# Fitting a nanobody to a strand and its neighboring helices

A surface that mixes charged and greasy side chains poses a chemical problem: a binder has to cover the greasy parts without leaving buried polar groups short of partners. This site on 1,4-dihydroxy-2-naphthoyl-CoA hydrolase, from Gammaproteobacteria, is such a surface. A strand carrying valines and a glutamate lies beside helices bearing both positive and negative charges.

Target sequence: MTERTLNAEVVIMTSFQDADPMGVIYHGNYFRYFEEARRVMMEKIDYGYLAMSASGYMWPIIDTAVRYVKPIQFNQEIRVTATLTEYENRLRTDYVIYDAESGKRLTKGHTTQVAVSIDEQEMCFVSPKALTDRLEAYFNAA

Starting nanobody (VHH): QVQLVESGGGLVQVGGSLRLSCVVSGSTLSISSIGWYRQAPGKRREMVADIFVLGETNYAGSVKGRFTISRDNAKKTSYLQMNNVKPEDTGVYYCRLDRFGAYWGQGTQVTVSS

Predicted structure:
């Protein structure tokens, strides 16, 4: 059986504008790094922000967590991975940030998103076919 | 400026093989994830394969077991080895560099003839 995994990786050079006065990346800016990796991951199944909106859904984040294992400095090359771990009722994405040079793990985190119908403004208990059909197309053999 | 140039496309018979290349050039290029996408006429662009910085590979289900992605960091080149090609593999193949801002090549045409 082939493992069914959707993931992505992006490399980012951290910016001074993201850092606090000590040169350490401000805690809130980590979500921007997660978002870059998630954007690439979702684009792999043709379900980026424009496609989500066109399908009639918003996908707000309802839960998130971050574990800061080692601080990230500005002007640091980081490698950010995103892995889709749950999709049937919610979108759960797990993230890891590595130092691109040493390979050391710096951060772990996740986000959980839910589909909300734009027209009805109601939360969906089951992920819409717009998502699941795209995932099946990506995973299925010819 | 970062530039990606695909080559190696062309006509190939069903069941045959073809190797595509993507050469990455730029003054500050470091090792990044590289992906291959394809687009047939009238269809959306779809992911085919990617390879991460440390060598992990991923494949769309439609090509798994038939295509192999690799790279040579010294030559700044990614390869897509296409084996046992099928008519549905026809399309323009693009490489993509997954760094902040994403960079695309211009594409190379692959046509599978019966």
């Amino acid at each position: 059986m082939t493992e069914r995994t959707l993931n992505a990786e992006v490399v980012i050079m951290t910016s001074f504008q993201d850092a606090d006065p000590m040169g350490v990346i401000y805690h809130g800016n980590y979500f921007r790094y997660f978002e870059e990796a998630r954007r690439v991951m979702m684009e792999k199944i043709d379900y980026g922000y424009l496609a989500m909106s066109a399908s009639g859904y918003m996908w707000p984040i309802i839960d998130t967590a971050v574990r800061y294992v080692k601080p990230i400095q500005f002007n640091q090359e980081i490698r950010v991975t995103a892995t889709l771990t749950e999709y049937e009722n919610r979108l759960r994405t797990d993230y890891v940030i590595y130092d691109a040079e040493s390979g050391k793990r710096l951060t772990k985190g996740h986000t959980t998103q839910v589909a909300v119908s734009i027209d009805e403004q109601e939360m969906c208990f089951v992920s819409p076919k717009a998502l699941t059909d795209r995932l099946e197309a990506y995973f299925n053999a010819a | 400026q970062v530039q990606l140039v695909e080559s190696g496309g062309g006509l190939v018979q069903v069941g045959g093989s073809l190797r595509l290349s993507c050469v990455v050039s730029g003054s500050t290029l470091s090792i990044s994830s590289i992906g291959w996408y394809r687009q047939a006429p009238g269809k959306r662009r779809e992911m085919v394969a990617d390879i991460f910085v440390l060598g992990e590979t991923n494949y769309a289900g439609s090509v798994k077991g038939r295509f192999t992605i690799s790279r040579d960091n010294a030559k700044k080149t990614s390869y897509l080895q296409m084996n046992n090609v099928k008519p549905e593999d026809t399309g323009v193949y693009y490489c993509r560099l997954d760094r902040f801002g994403a960079y695309w090549g211009q594409g190379t045409q692959v046509t599978v003839s019966s």

All structures and binding effects described here were predicted by computer, and none was measured in a laboratory. Numbering is sequential along each chain and follows no antibody scheme. Each round edited the parent, meaning the best design up to that point.

## CDR2 and its surroundings

Round 1 tried S33D+L54N+E56Q. The binder's Ser33 and Glu56 had hydrogen-bonded to target Glu9 and Asn7 respectively, and its Leu54 had rested against target Arg79. Predicted binding was far weaker, and no reliable pose emerged. An aspartate near target Glu9 may have been repelled, though the edits were not separated.

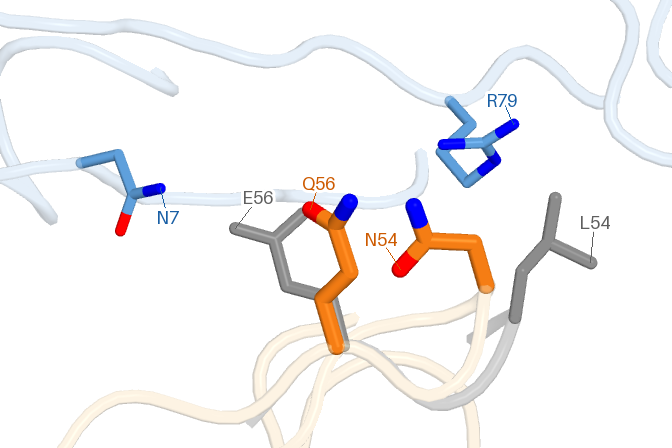
L54N+E56Q overlaid on the parent's pose near target Asn7 and Arg79, with old side chains gray, new ones orange and target residues blue. The close-ups each come from a single predicted structure, whose polar contacts are dashed; the text follows the consensus of the predictions, so the two can differ.

Round 2 made V53T. Binder Val53 had lain against target Glu9 and Arg79, with a backbone hydrogen bond to the glutamate. Predicted affinity increased, and this became the parent. Threonine kept the backbone bond and added another hydrogen bond to Glu9. Offering a hydroxyl within a valine-like shape probably outweighed two losses nearby, binder Ser33's bond and Leu54's packing.

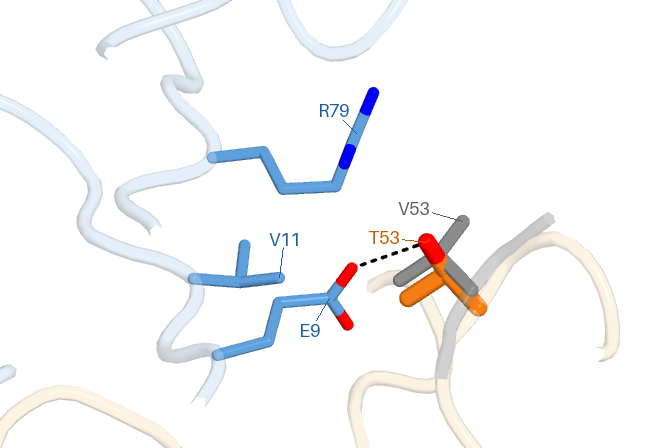
V53T beside target Glu9, Val11 and Arg79.

In round 3, T53N replaced that threonine, with its bonds to target Glu9. The variant scored below the parent. Asparagine retained only the backbone bond, suggesting that a polar group helped here only when suitably placed.

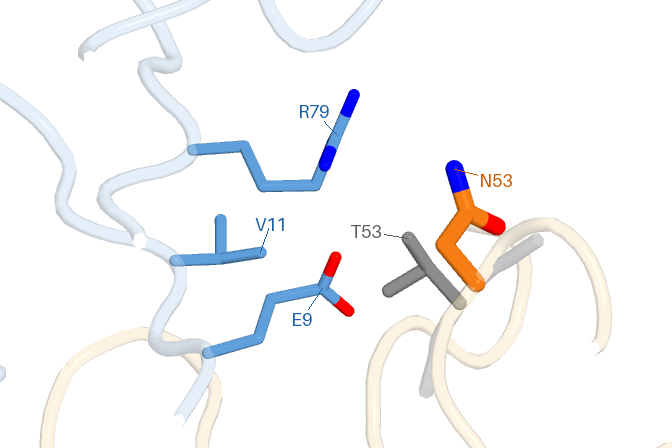
T53N beside target Glu9, Val11 and Arg79.

Round 4 combined F52K+L54D+A102T. Binder Phe52 had covered target Asn7, Ala8 and Glu9. The binder's Leu54 only grazed target Arg79, and its Ala102, in CDR3, had no lasting contact. The combination was predicted to bind better and was carried forward.

Lys52 hydrogen-bonded to target Asn7, Thr102 bonded to target Arg39, and Asp54 found no steady partner. Elsewhere, CDR3 gained packing against target Val10, Val11 and Met13, while CDR1 lost some contacts. No single edit could be credited.

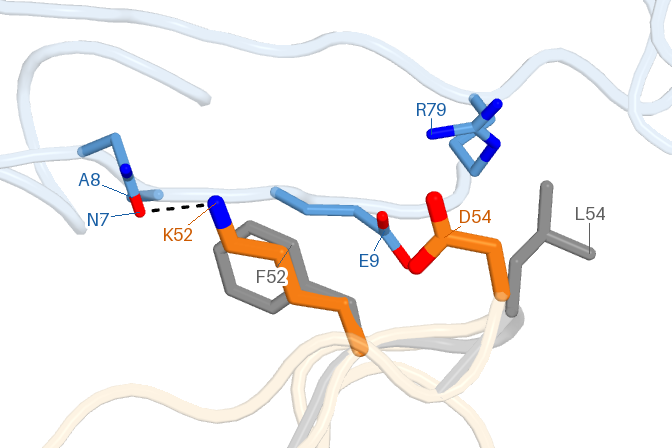
F52K+L54D with target Asn7, Ala8, Glu9 and Arg79.

## CDR3 and CDR1 along the target strand

Round 5 introduced R96Y+R99V. Binder Arg96 had formed a salt bridge with target Glu43, despite lying near the target's positive Arg39. Binder Arg99 had paired with target Glu77 and leaned on Val11. Predicted affinity decreased sharply, with no dependable pose. Removing both salt bridges was the likely cause.

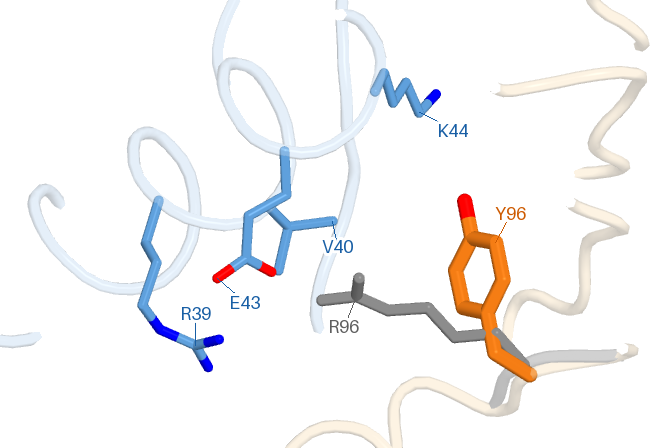
R96Y overlaid on the parent's pose near target Arg39, Val40, Glu43 and Lys44.

Round 6 tested F100Y. Binder Phe100 had shared a backbone hydrogen bond with target Val11 and nestled against Val11, Ile12, Met13 and Glu77. The edit was computed to be strongly unfavorable. The pose shifted, leaving Tyr100 without steady contact and breaking binder Ser33's bond to the backbone of target Glu9. The contacts did not explain why one hydroxyl moved so much.

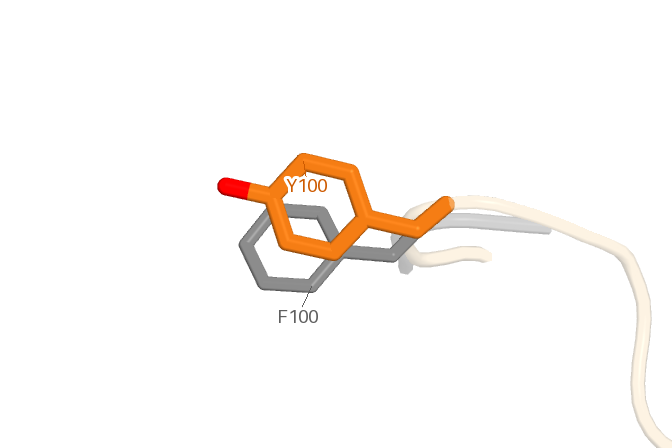
F100Y, with the old binder overlaid on the new pose and no target residue close enough to draw.

Round 7 tried T28S+S33A+F100Y. Binder Thr28 had no steady partner, Ser33 touched target Glu9 and bonded to its backbone, and binder Phe100 occupied the patch around target Val11. This variant scored far below the parent and could not be placed reliably. The two CDR1 edits evidently did not rescue the tyrosine.

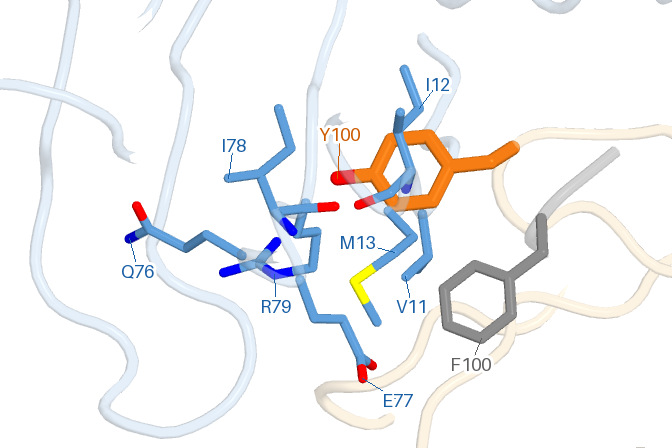
F100Y overlaid on the parent's pose among target residues including Val11, Ile12, Met13 and Glu77.

Round 8 isolated S33A, removing the binder hydroxyl beside the backbone of target Glu9. Predicted binding was much weaker, with no convincing pose. Alanine's side chain cannot hydrogen-bond, so the serine probably helped hold this parent against the strand.

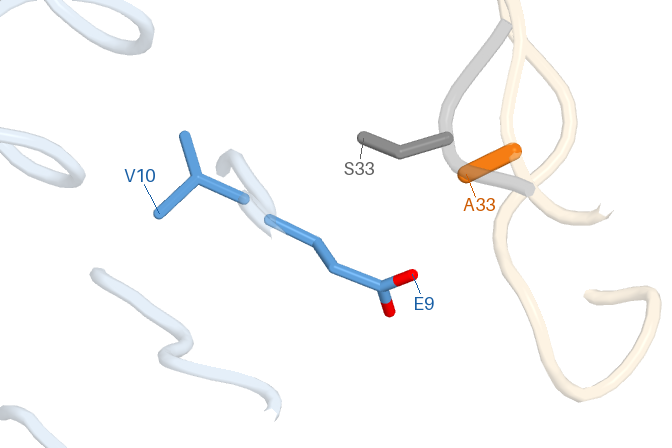
S33A overlaid on the parent's pose beside target Glu9 and Val10.

## Across CDR2 and CDR3

Round 9 made L29S+N58A+Y59W. Binder Leu29 had no lasting contact, Asn58 hydrogen-bonded to target Asn7, and binder Tyr59 brushed target Tyr138. The variant was predicted to bind far worse. It adopted a different pose, with Ala58 against target Phe16 and Phe74 and neither Ser29 nor Trp59 engaged. The lost amide or the bulkier ring may have contributed.

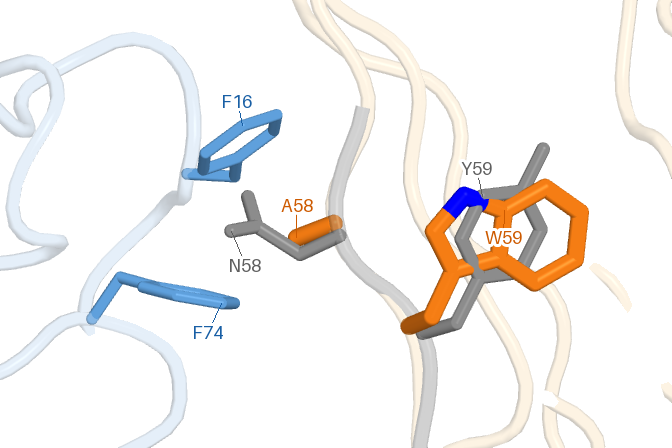
N58A+Y59W, with the old binder overlaid on the new pose near target Phe16 and Phe74.

Round 10 paired T53V+F100L. Binder Thr53 had bonded to target Glu9 and touched Arg79, while the binder's Phe100 ring covered the patch around target Val11. Predicted affinity decreased steeply, and no trustworthy pose remained. The pair removed a previously helpful hydroxyl and a broad aromatic face, and both plausibly mattered.

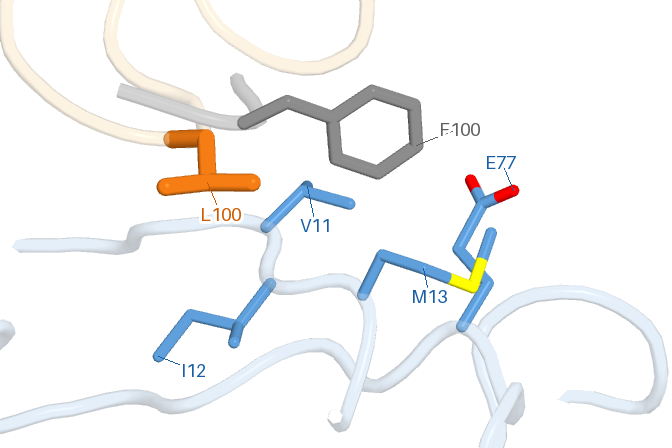
F100L overlaid on the parent's pose near target Val11, Ile12, Met13 and Glu77.

In round 11, T53Q+R96G+R99K changed the binder's partners for target Glu9, Glu43 and Glu77 respectively. The result scored far below the parent and had no reliable placement. Lysine preserved one charge, but glycine could form no salt bridge, and glutamine may have been too long to mimic threonine.

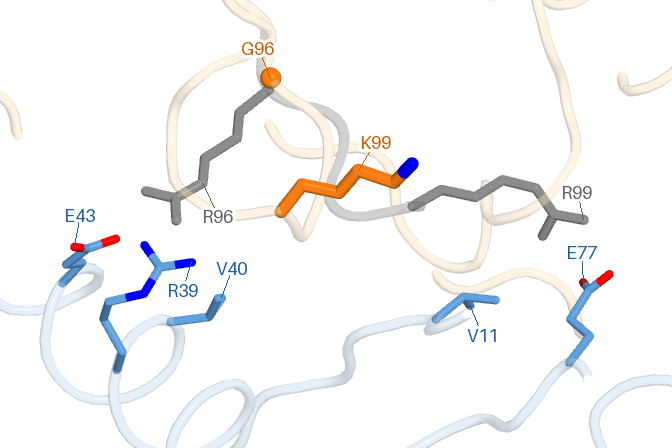
R96G+R99K overlaid on the parent's pose near target Val11, Arg39, Glu43 and Glu77.

Round 12 tried Y59L+D98M. Binder Tyr59 had only skimmed target Tyr138, whereas binder Asp98 sat against target Val10 and Val40 and shared a backbone bond with Val11. The pair was computed to be highly unfavorable. Without a credible pose, the cause stayed unclear.

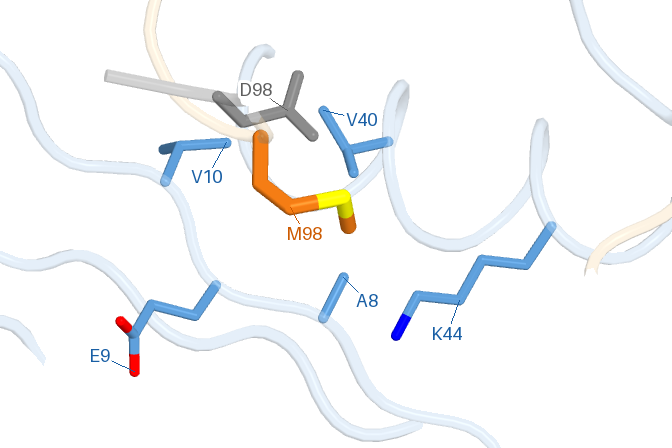
D98M overlaid on the parent's pose near target Val10, Val40 and Lys44.

Round 13 combined K52F+F100Y. Binder Lys52 had bonded to target Asn7 and touched Glu9, and binder Phe100 lay against target Val11, Ile12, Met13 and Glu77. Predicted binding was stronger, making this the new parent.

Phe52 again covered target Asn7, Ala8 and Glu9, and binder Glu56 regained its bond to Asn7. Tyr100 kept phenylalanine's contacts and added a hydrogen bond to target Glu77. Since F100Y alone had scored far lower alongside Lys52, Phe52 may have supported a pose in which the hydroxyl was useful.

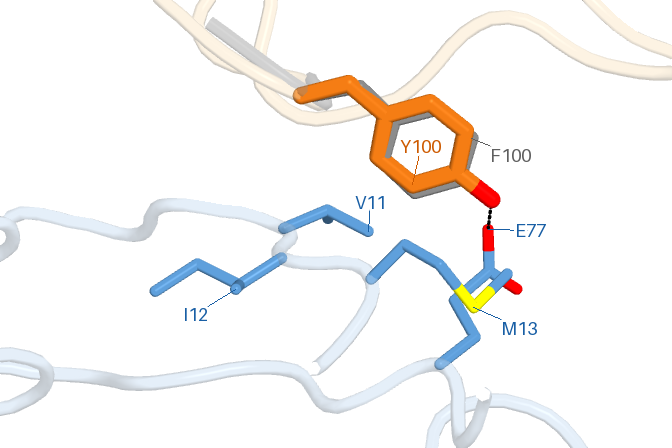
F100Y with target Val11, Ile12, Met13 and Glu77.

Round 14 made T53V+Y100F+T102S, at binder residues that had hydrogen-bonded to target Glu9, Glu77 and Arg39 respectively. Predicted affinity decreased greatly. Ser102 kept its bond, but Val53 and Phe100 retained only their backbone hydrogen bonds, and the ring now lay against target Ile12, Arg32 and Glu36. The two missing hydroxyls were the likeliest explanation.

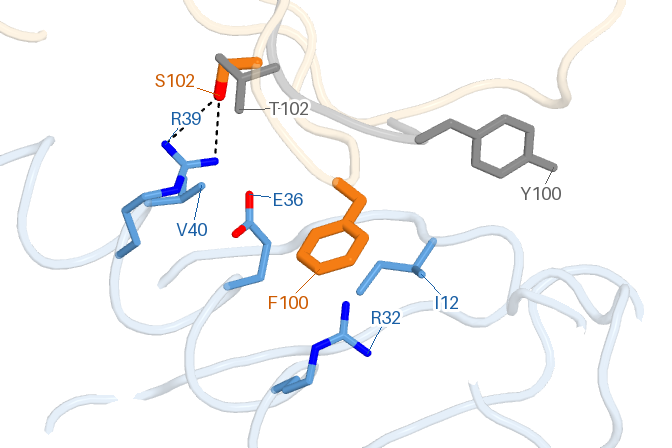
Y100F+T102S, with the old binder overlaid on the new pose near target Ile12, Arg32, Glu36 and Arg39.

Round 15 tested F52M+D54G. Binder Phe52 had spanned target Asn7 through Glu9, and binder Asp54 hardly reached target Arg79. Predicted binding was about unchanged, so the parent stayed. Methionine covered the same stretch and glycine made no steady contact, suggesting that a flexible nonpolar chain could stand in for the ring.

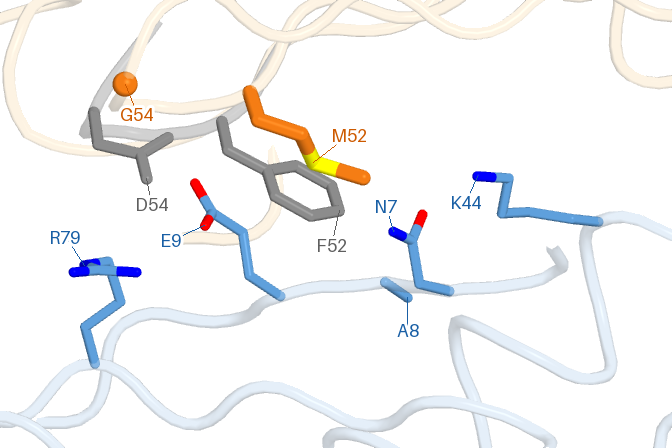
F52M+D54G with target Asn7, Ala8, Glu9, Lys44 and Arg79.

Round 16 introduced D98N. Binder Asp98 had contacted target Val10 and Val40 and bonded to Val11, backbone to backbone. The variant scored about level with the parent, which was retained. Asparagine preserved those contacts, while binder Arg44 and Arg96 gained packing against target Arg134 and Val40 respectively. Shape seemed to matter more here than charge.

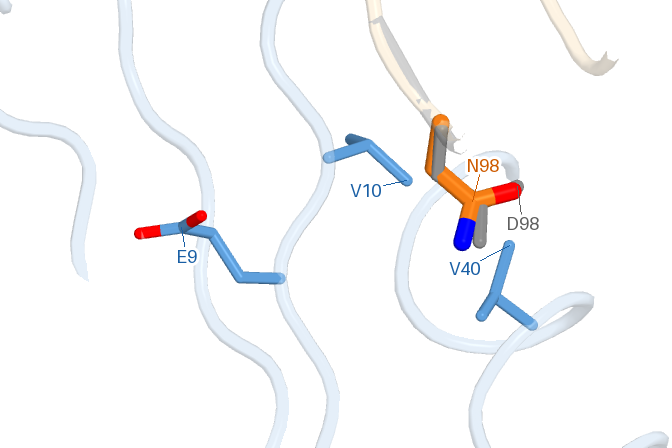
D98N beside target Glu9, Val10 and Val40.

## The whole interface

The best design came from round 13. It differed from the start by V53T+L54D+F100Y+A102T and was predicted to bind far better, in a confidently modelled pose.

Final sequence: QVQLVESGGGLVQVGGSLRLSCVVSGSTLSISSIGWYRQAPGKRREMVADIFTDGETNYAGSVKGRFTISRDNAKKTSYLQMNNVKPEDTGVYYCRLDRYGTYWGQGTQVTVSS

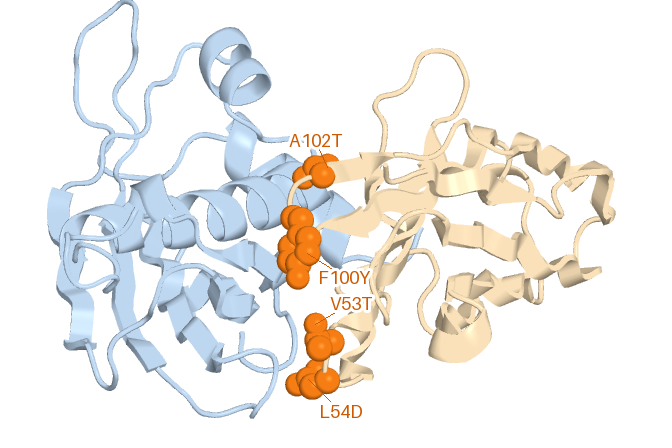
The final complex, with the target pale blue, the binder pale orange and side chains that differ from the start as orange spheres.

The predictions favored a binder that held the target strand through backbone bonds from positions 53, 98 and 100, supported by well-placed hydroxyls. That meant serine at 33 and threonine at 53 facing target Glu9, and tyrosine at 100 reaching target Glu77 when paired with a sizable nonpolar residue at 52. Binder position 98 accepted aspartate or asparagine, and position 54 made little contact.

Around that core, the favored design paired binder Arg96 and Arg99 with target Glu43 and Glu77, and binder Thr102 with target Arg39. Salt bridges from binder Arg44 and Asp50 to target Asp46 and Lys44 also featured, as did framework contacts with target Tyr138, but these were never edited.

The predictions argued against alanine at binder position 33, valine or asparagine at 53, and Tyr100 alongside Lys52. They also disfavored replacing both CDR3 arginines, or putting methionine at 98 or leucine at 100, although those edits were only seen in combinations.